# Fitting a helical minibinder to a ChrR-like cupin

The surface this binder covers is a patch of beta strands and their neighboring loops, with the target's C-terminal end along one edge. The target is a ChrR-like cupin domain-containing protein from Anaerostipes, and the binder is a 78-residue miniprotein that meets it with two helices.

Target sequence: MKEQKVVDVKRMDWFCRPTSTTGKMFGQKRLVEDPDMGMSIVMNRYPAGFTTERHRHPAAHGFYVLSGQIRSNDEYYGPGTVIWYEEGCIAEHGANAYEDLICLQISNKHFSIEYMDREMN

Starting binder: LSGLSDEEKEEAKEEVMELMQERSNEYFEKKDETRKKAKEAAGDDEKRAELYEELEELTDDLNKFMQKMIAIYRELQK

Structure prediction before any mutation:
Amino acid sequence: MKEQKVVDVKRMDWFCRPTSTTGKMFGQKRLVEDPDMGMSIVMNRYPAGFTTERHRHPAAHGFYVLSGQIRSNDEYYGPGTVIWYEEGCIAEHGANAYEDLICLQISNKHFSIEYMDREMN
Amino acid sequence: LSGLSDEEKEEAKEEVMELMQERSNEYFEKKDETRKKAKEAAGDDEKRAELYEELEELTDDLNKFMQKMIAIYRELQK
């Protein structure tokens, strides 16, 4: 039965969890995960004022903004924007002060800093 | 104390995840309600300040709860 996977985000609940860096709470819906290749697509809900600290990310990853604004390198980007960080890039991102940010996060392989997330789904 | 079987540990992990999911649902429901009230109270600084304080307290309580659940989950993985 390995054909297609259909995921309807409107039928899923947000799961609230802490970031590995700051421990601040955000919401997540895990959409597509390939345990063999490590590729993942998740939907994140970052509260207004949320930020991750600057960190080096071991895998390439990026965001597609669905609602609100993503802050990256002191610039804000609205819905329809794609931001891509190459492997090893220092990244820092967050929401603006007024709105929750809803975005897709796409990662191209596993990385160890999300050990608890792998166990928690 | 730590004499749970592998099956009992898996059952406990599922219960922890269910509790976390239930609390997450309650949190986001309340957050959405409070955010809506804050938008309706545009121009009323005192009301908005009360609503933001309520959200902060709710988030702090959630964080404490989730940290406890994560610690329990990690013990069950051993």

All structures and binding effects here are model predictions, so experiments might show something different. Each trial mutates the best design so far and is compared with it. Mutated positions always belong to the binder.

## Trial 1: Leu55Arg/Thr59Tyr/Asn63Gln

All three positions lie on the second helix. Leu55 and Thr59 have no lasting target contact, while Asn63 rests against target Met25.

The combination seems to enhance predicted affinity greatly, and it becomes the best design so far. The new side chains hydrogen-bond to the target backbone: Arg55 at Ala97, Tyr59 at Met25, and Gln63 at Gly23 and Met25. Tyr59 also lies against target Met25 and Pro47. Longer side chains with polar tips probably reach backbone groups that the originals leave unused, though the three share the credit.

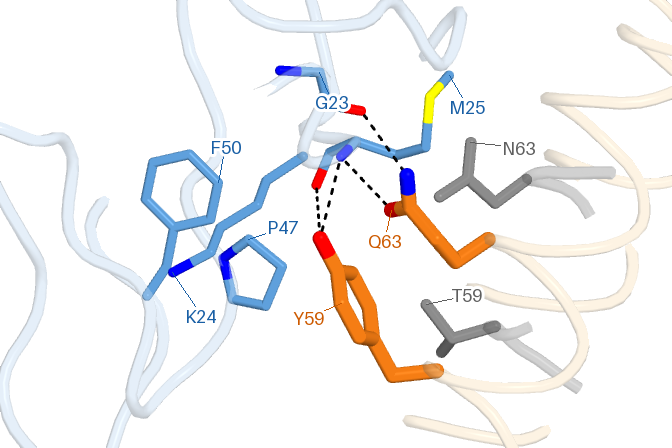
Asn63Gln and Thr59Tyr near target Gly23, Met25 and Pro47, with old side chains gray, new ones orange and target residues blue. The close-ups each come from a single predicted structure, whose polar contacts are dashed; a bond that most other predictions lack is treated as absent in the text.

## Trial 2: Arg74Phe/Gln77Val

Near the end of the second helix, Arg74 and Gln77 both hydrogen-bond to the target's last residue, Asn121.

In summary, the prediction is a setback. Phe74 leans on target Tyr115 and Glu119, and Val77 only grazes Glu119. Neither side chain can hydrogen-bond, and the new packing apparently does not compensate.

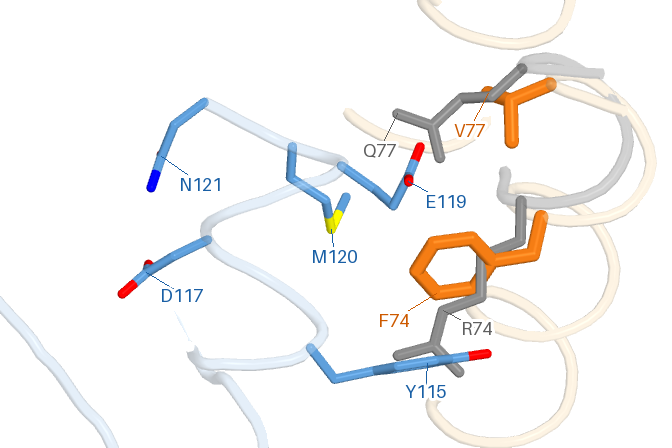
Arg74Phe and Gln77Val beside target Tyr115, Glu119 and Asn121.

## Trial 3: Tyr59Thr/Ile70Ala

Tyr59 bonds to the backbone of target Met25 and covers Met25 and Pro47. Ile70 sits against target Pro18 and Met120.

With this pair included, the binder is expected to fall far short of the best design so far. The model cannot place it reliably, so there are no new contacts to read. Shrinking both side chains plausibly strips away too much hydrophobic contact.

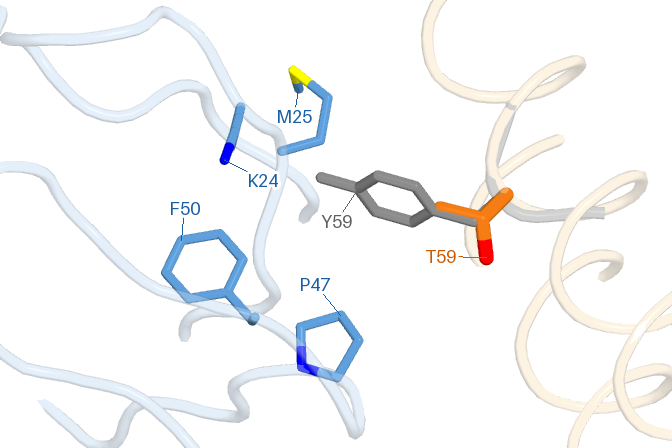
Tyr59Thr near target Met25 and Pro47, with the variant laid onto the earlier design's pose.

## Trial 4: Lys31Gln/Ala38Ile

On the first helix, Lys31 forms a salt bridge with target Asp100 and touches target Pro47. Ala38 has no regular target partner.

The modeled complex suggests that these mutations tighten binding, and both are carried forward. Gln31 hydrogen-bonds to Asp100, binder Tyr27 settles against Pro47, and Ile38 stays clear of the target. A neutral amide may serve well here because exposed salt bridges often contribute little, but an indirect effect of Ile38 is also possible.

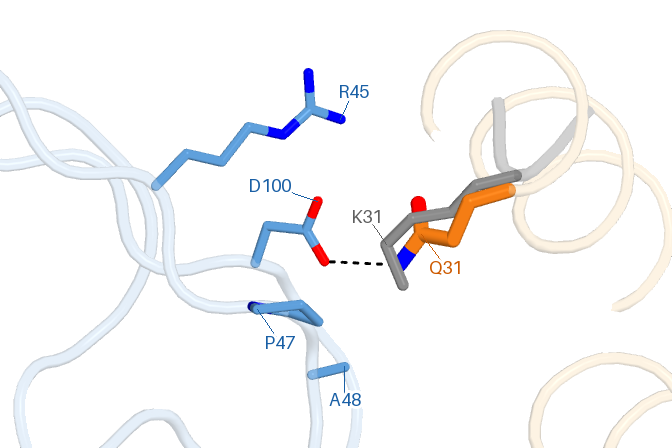
Lys31Gln beside target Arg45, Pro47 and Asp100.

## Trial 5: Leu62Phe/Met69Lys/Gln77Glu

Leu62 touches target Cys16, Met69 makes no sustained contact, and Gln77 bonds to target Asn121.

Carrying these mutations, the binder is predicted to attach much less firmly. Phe62 reaches target Cys16 and Met25, while Lys69 and Glu77 find no partner. Binder Met20 and Ser24 come away from target Phe15, and Ser24 loses its bond to the Cys16 backbone. The larger ring may be wedging the first helix off the surface.

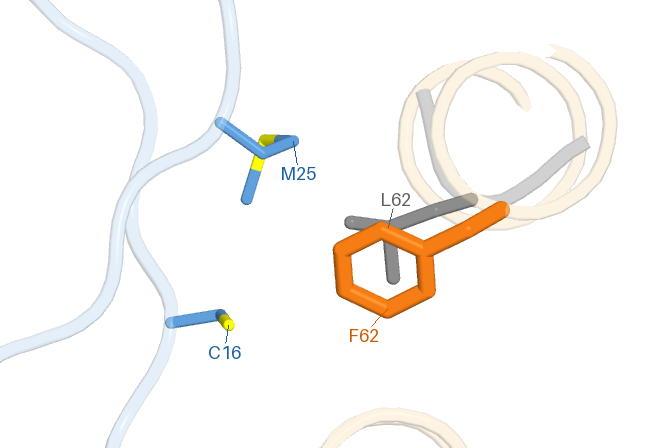
Leu62Phe next to target Cys16 and Met25.

## Trial 6: Arg55Lys/Ile70Tyr/Arg74Lys

Arg55 bonds to the backbone of target Ala97, Ile70 rests on target Pro18, and Arg74 now only brushes target Glu119.

This set seems to diminish modeled affinity. Lys55 forms a salt bridge with target Asp100, and Tyr70 bonds to the target's Cys16 backbone while covering Pro18, Met25 and Met120. Lys74 stays free. However, binder Gln31 loses its bond to Asp100 and binder Met20 leaves Met120, so the newcomers may be displacing useful contacts.

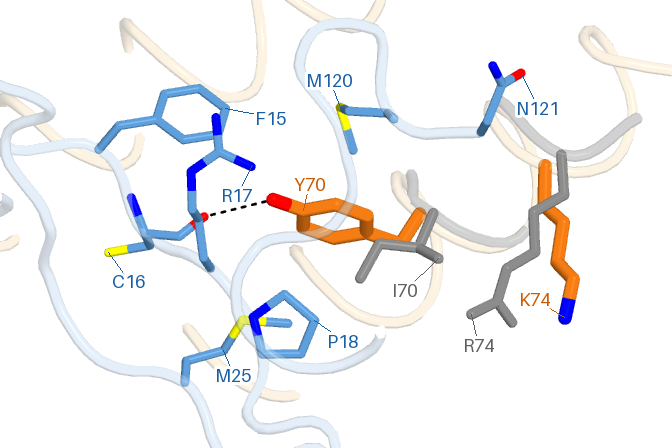
Ile70Tyr and Arg74Lys near target Cys16, Pro18, Met25 and Met120.

## Trial 7: Asp32Trp/Tyr52Lys/Ile70Val

Asp32 pairs with target Arg45, although it also sits near the like charge of target Asp100. Tyr52 skims target Ala97 and Tyr98, and Ile70 contacts target Pro18.

The computed result is a major setback, with no dependable binding orientation. Replacing a salt-bridging carboxylate with a bulky indole is a reasonable suspect, but the other two mutations may contribute.

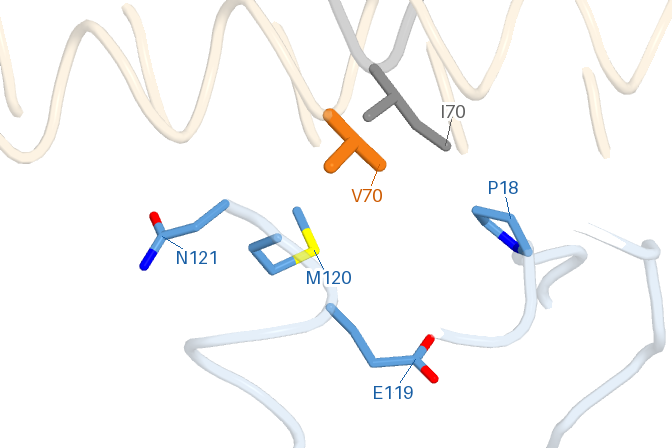
Ile70Val near target Pro18 and Met120.

## Trial 8: Arg35Leu/Tyr59Thr/Gln63Tyr

Arg35 has only a glancing contact with target Tyr98. Tyr59 bonds to the target backbone at Met25, and Gln63 does so at Gly23 and Met25.

A binder with all three changes is expected to underperform the best design so far by a wide margin. Leu35 skims target Tyr98 and Asp100, Thr59 still touches target Met25, and Tyr63 lies over target Pro18, Gly23 and Met25. The backbone bonds from positions 59 and 63 disappear, as does that from binder Arg55. Packing alone appears to be a poor substitute along this strand.

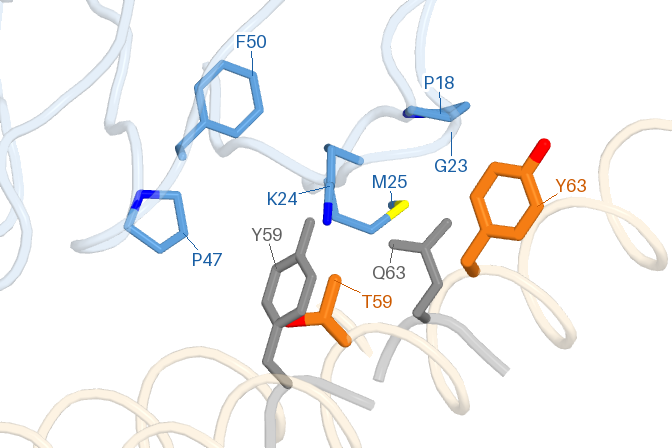
Gln63Tyr and Tyr59Thr near target Pro18, Gly23, Met25 and Pro47.

## Trial 9: Gln31Arg/Tyr59Gln/Ile70Met/Arg74Phe

Gln31 bonds to target Asp100, and Tyr59 spans target Met25 and Pro47. Ile70 meets target Pro18, while Arg74 grazes target Glu119.

The model suggests that this combination loosens binding considerably. Arg31 gains a salt bridge to Asp100 and Met70 keeps the Pro18 contact, but Gln59 and Phe74 engage nothing consistently. Binder Gln63 also loses its bond to Met25. As with threonine at 59, losing the tyrosine ring may undermine the neighboring contacts.

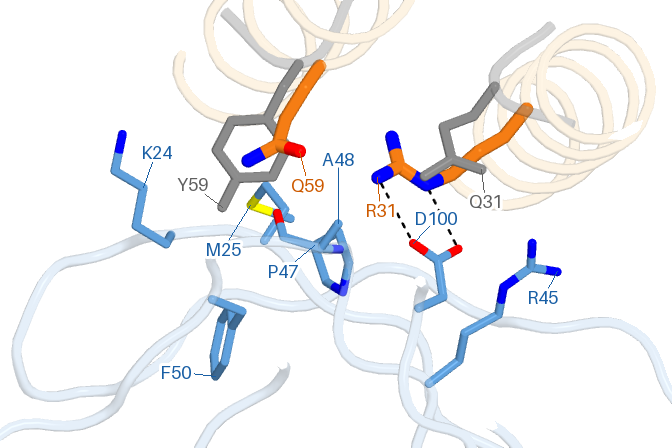
Gln31Arg and Tyr59Gln near target Met25, Pro47 and Asp100.

## Trial 10: Arg35Leu/Arg48Leu/Met69Lys/Gln77Glu

Arg35 brushes target Tyr98, Arg48 and Met69 have no stable target contact, and Gln77 bonds to target Asn121.

With these mutations the binder is predicted to attach more firmly, and all four join the best design so far. Leu35 rests against target Asp100, Glu77 against target Glu119, and binder Ile70 now reaches target Met25. Leu48 and Lys69 remain off the interface. These contacts do not clearly explain the gain.

Met69Lys and Gln77Glu are tolerated here, which points toward Leu62Phe as the problem in trial 5. Likewise, Arg35Leu is an unlikely culprit in trial 8.

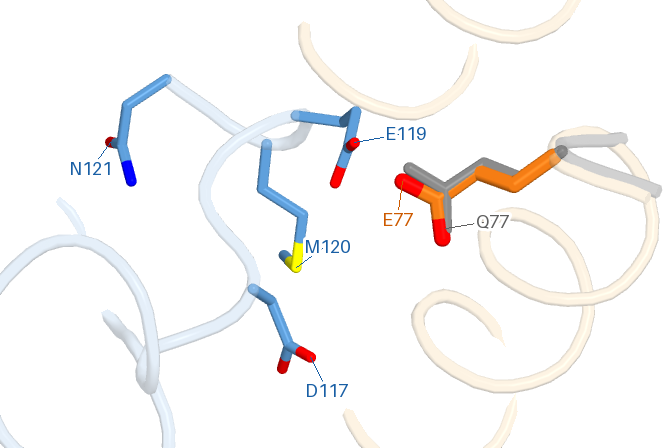
Gln77Glu beside target Glu119, Met120 and Asn121.

## Trial 11: Ile70Thr/Arg74Gln

Ile70 now nestles among target Pro18, Met25 and Met120, while Arg74 has no persistent contact.

The pair appears to lower predicted affinity. Thr70 keeps only a faint touch on Met120, Gln74 stays unengaged, and binder Gln67 loses a bond to the target's Gly23 backbone. Threonine is probably too small and polar for this hydrophobic spot.

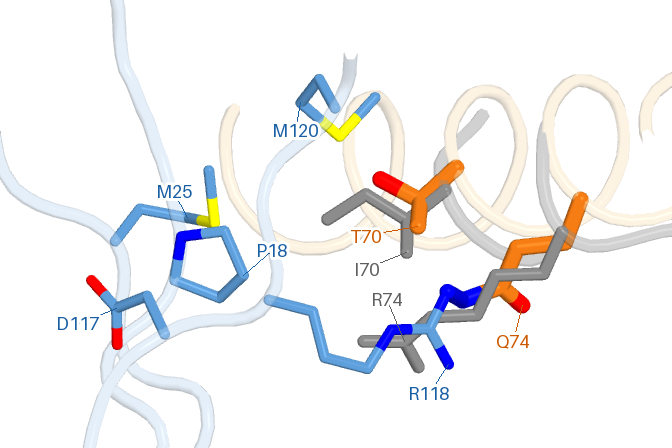
Ile70Thr and Arg74Gln near target Pro18, Met25 and Met120.

## Trial 12: Gln31Ala/Lys47Arg/Gln67Met/Lys68Gly

Gln31 bonds to target Asp100, and Gln67 to the backbone of target Gly23. Binder Lys47 and Lys68 make no regular target contact.

Overall, the model predicts a step backward. Ala31 merely grazes target Arg45 and Met67 grazes Gly23, while Arg47 and Gly68 stay away from the target. Losing the amide hydrogen bonds is a likely cost, and glycine may also destabilize the helix.

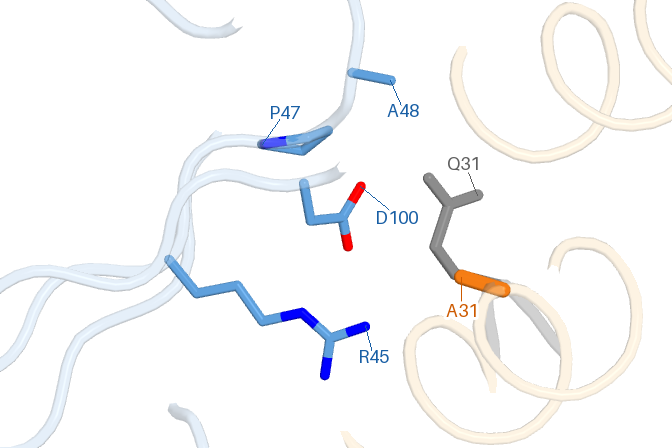
Gln31Ala near target Arg45, Pro47 and Asp100.

## Trial 13: Phe28Tyr/Leu35Thr

Phe28 sits among target Trp14, Cys16, Gly27 and Arg45, and Leu35 touches target Asp100.

As long as this pair is present, the binder is expected to trail the best design so far badly. Tyr28 keeps the same neighbors and adds a bond to the Gly27 backbone, but the binder shifts position and Thr35 loses contact. Binder Tyr27 and Arg55 also slip off target Pro47 and Ala48, respectively. The site may have no room for a hydroxyl unless the binder moves.

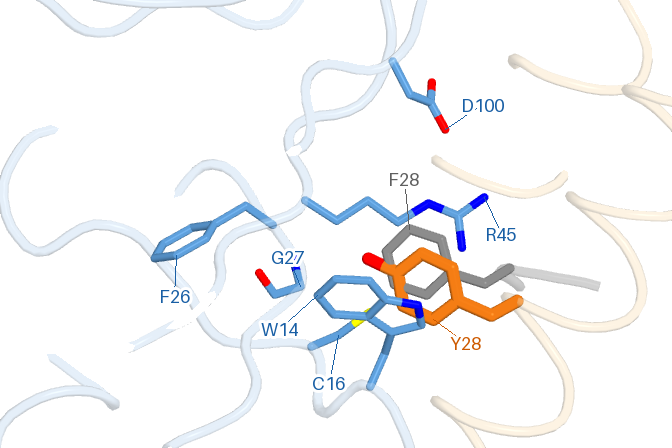
Phe28Tyr among target Trp14, Cys16, Gly27 and Arg45.

## Trial 14: Met66Tyr/Gln67Phe/Tyr73Leu

Met66 lies on target Met25, and Gln67 bonds to the target's Gly23 backbone. Tyr73 covers target Glu119 and Met120 and bonds to the latter's backbone.

The modeled complex points to much looser binding. Tyr66 bonds to the target's Cys16 backbone and spreads across Cys16, Arg17, Pro18 and Met25. Phe67 meets target Pro18 and Gly23, and Leu73 loses contact. Binder Gln21 and Ser24 leave target Phe15, so extra bulk may again be lifting the first helix, on top of the loss at 73.

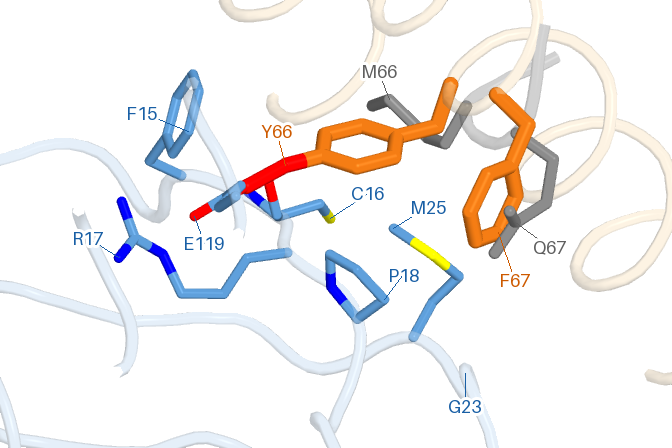
Met66Tyr and Gln67Phe near target Cys16, Pro18, Gly23 and Met25.

## Trial 15: Phe28Leu/Gln31Asn/Glu77Lys

Phe28 occupies its site between target Trp14, Cys16, Gly27 and Arg45. Gln31 bonds to target Asp100, and Glu77 touches target Glu119.

This variant is predicted to hold the target far less firmly. Leu28 retains Trp14 and Cys16 but no longer reaches Gly27 or Arg45. Asn31 keeps the Asp100 bond, and Lys77 only skims target Asp117 and Asn121. Leucine probably underfills a site that suits a flat ring.

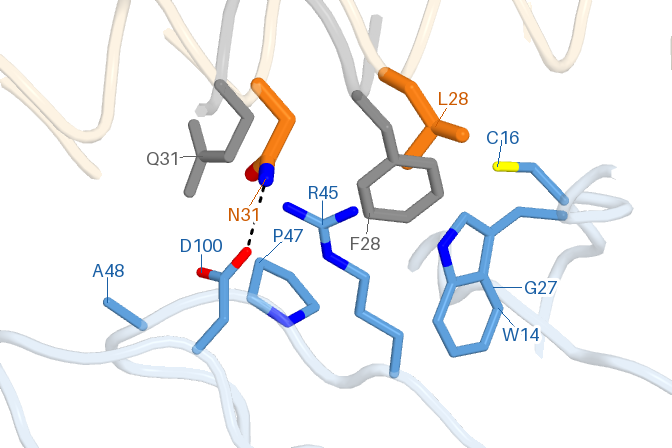
Phe28Leu and Gln31Asn near target Trp14, Cys16, Arg45 and Asp100.

## Trial 16: Met17Arg/Gln63Leu

Binder Met17 lies against target Phe15 and Met120. Gln63 bonds to the target backbone at Gly23 and Met25 and touches target Lys24.

These mutations seem to cut predicted affinity sharply. Binder Arg17 leaves Phe15 and only brushes target Met120 and Asn121, while Leu63 meets target Pro18. Both swaps look chemically mismatched: a charge lands on a hydrophobic patch, and a hydrocarbon replaces the amide that bonded to the backbone.

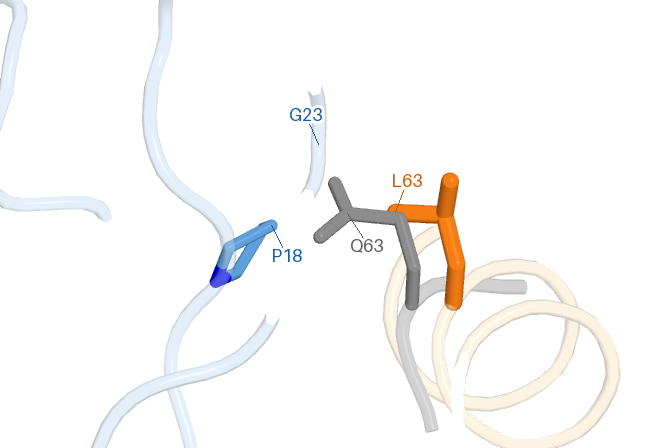
Gln63Leu near target Pro18 and Gly23, with the old binder laid onto the new pose.

## Trial 17: Met17Gln/Phe28His/Arg55Tyr

Binder Met17 contacts target Phe15 and Met120, and Phe28 fills the site by target Trp14 and Cys16. Arg55 touches target Ala48 and bonds to the target's Ala97 backbone.

The predicted outcome is a severe setback, and the model settles on no trustworthy arrangement. Making both hydrophobic contacts more polar while removing the arginine probably costs too much, though the effects cannot be separated.

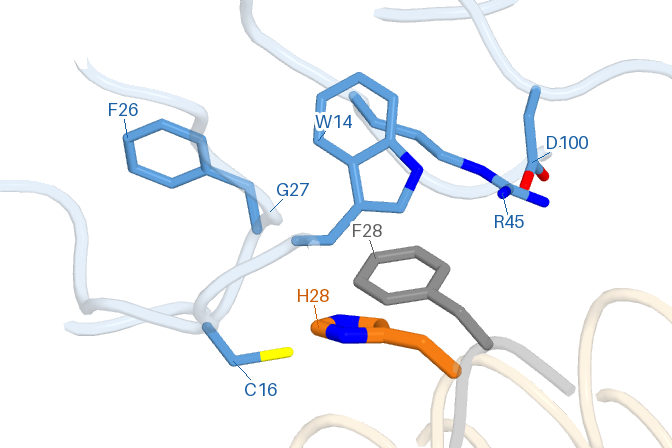
Phe28His near target Trp14, Cys16, Gly27 and Arg45, with the variant laid onto the earlier design's pose.

## Trial 18: Gln21Leu/Leu35Pro/Glu77Val

Gln21 bonds to the backbone of target Trp14 and rests on target Phe15. Leu35 and Glu77 touch target Asp100 and Glu119, respectively.

With these changes, the binder is expected to lag far behind the best design so far. Leu21 only skims target Asp13, Trp14 and Phe15, and Pro35 and Val77 lose contact. Binder Met20 and Ser24 also leave Phe15. Leucine cannot replace the amide's hydrogen bond, and proline may distort the first helix.

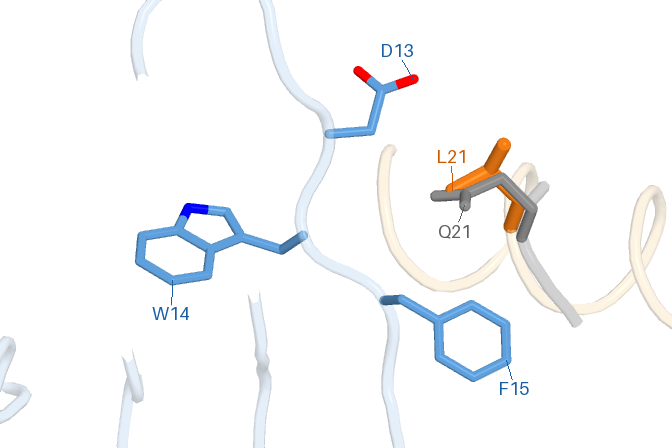
Gln21Leu beside target Asp13, Trp14 and Phe15.

## What this target wants from a binder

The best design overall comes from trial 10 and combines the mutations of trials 1, 4 and 10. It is predicted to bind far better than the starting design, with a confidently modeled interface.

Final binder: LSGLSDEEKEEAKEEVMELMQERSNEYFEKQDETLKKIKEAAGDDEKLAELYEEREELYDDLQKFMQKKIAIYRELEK

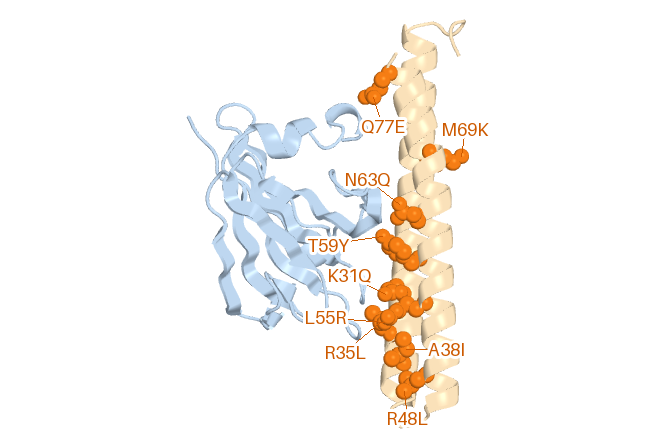
The whole final complex, with the target pale blue, the binder pale orange and side chains that differ from the start as orange spheres.

Because every trial changes several residues, preferences at single positions are inferences. On the first helix, the predictions favor hydrophobic Met17 and Met20 against target Phe15 and Met120, and a plain phenylalanine at 28 beside target Trp14 and Cys16. Among the polar positions, they favor Gln21 and Ser24 for the target backbone, Gln31 for target Asp100, and acidic Asp32 for target Arg45.

On the second helix, they favor side chains long enough to hydrogen-bond to the target backbone: Arg55 at Ala97, Tyr59 and Gln63 around Met25, Gln67 at Gly23, and Tyr73 at Met120. Between these, medium-sized hydrophobic Leu62, Met66 and Ile70 cover target Cys16, Pro18 and Met25.

The predictions argue against aromatic bulk at 62, 66 and 70, small side chains at 59 and 70, polar groups at 17 and 28, proline within a helix, and swapping the bonding glutamines at 21, 31, 63 and 67 for nonpolar residues. A new contact appears to help only if the rest of the interface stays seated.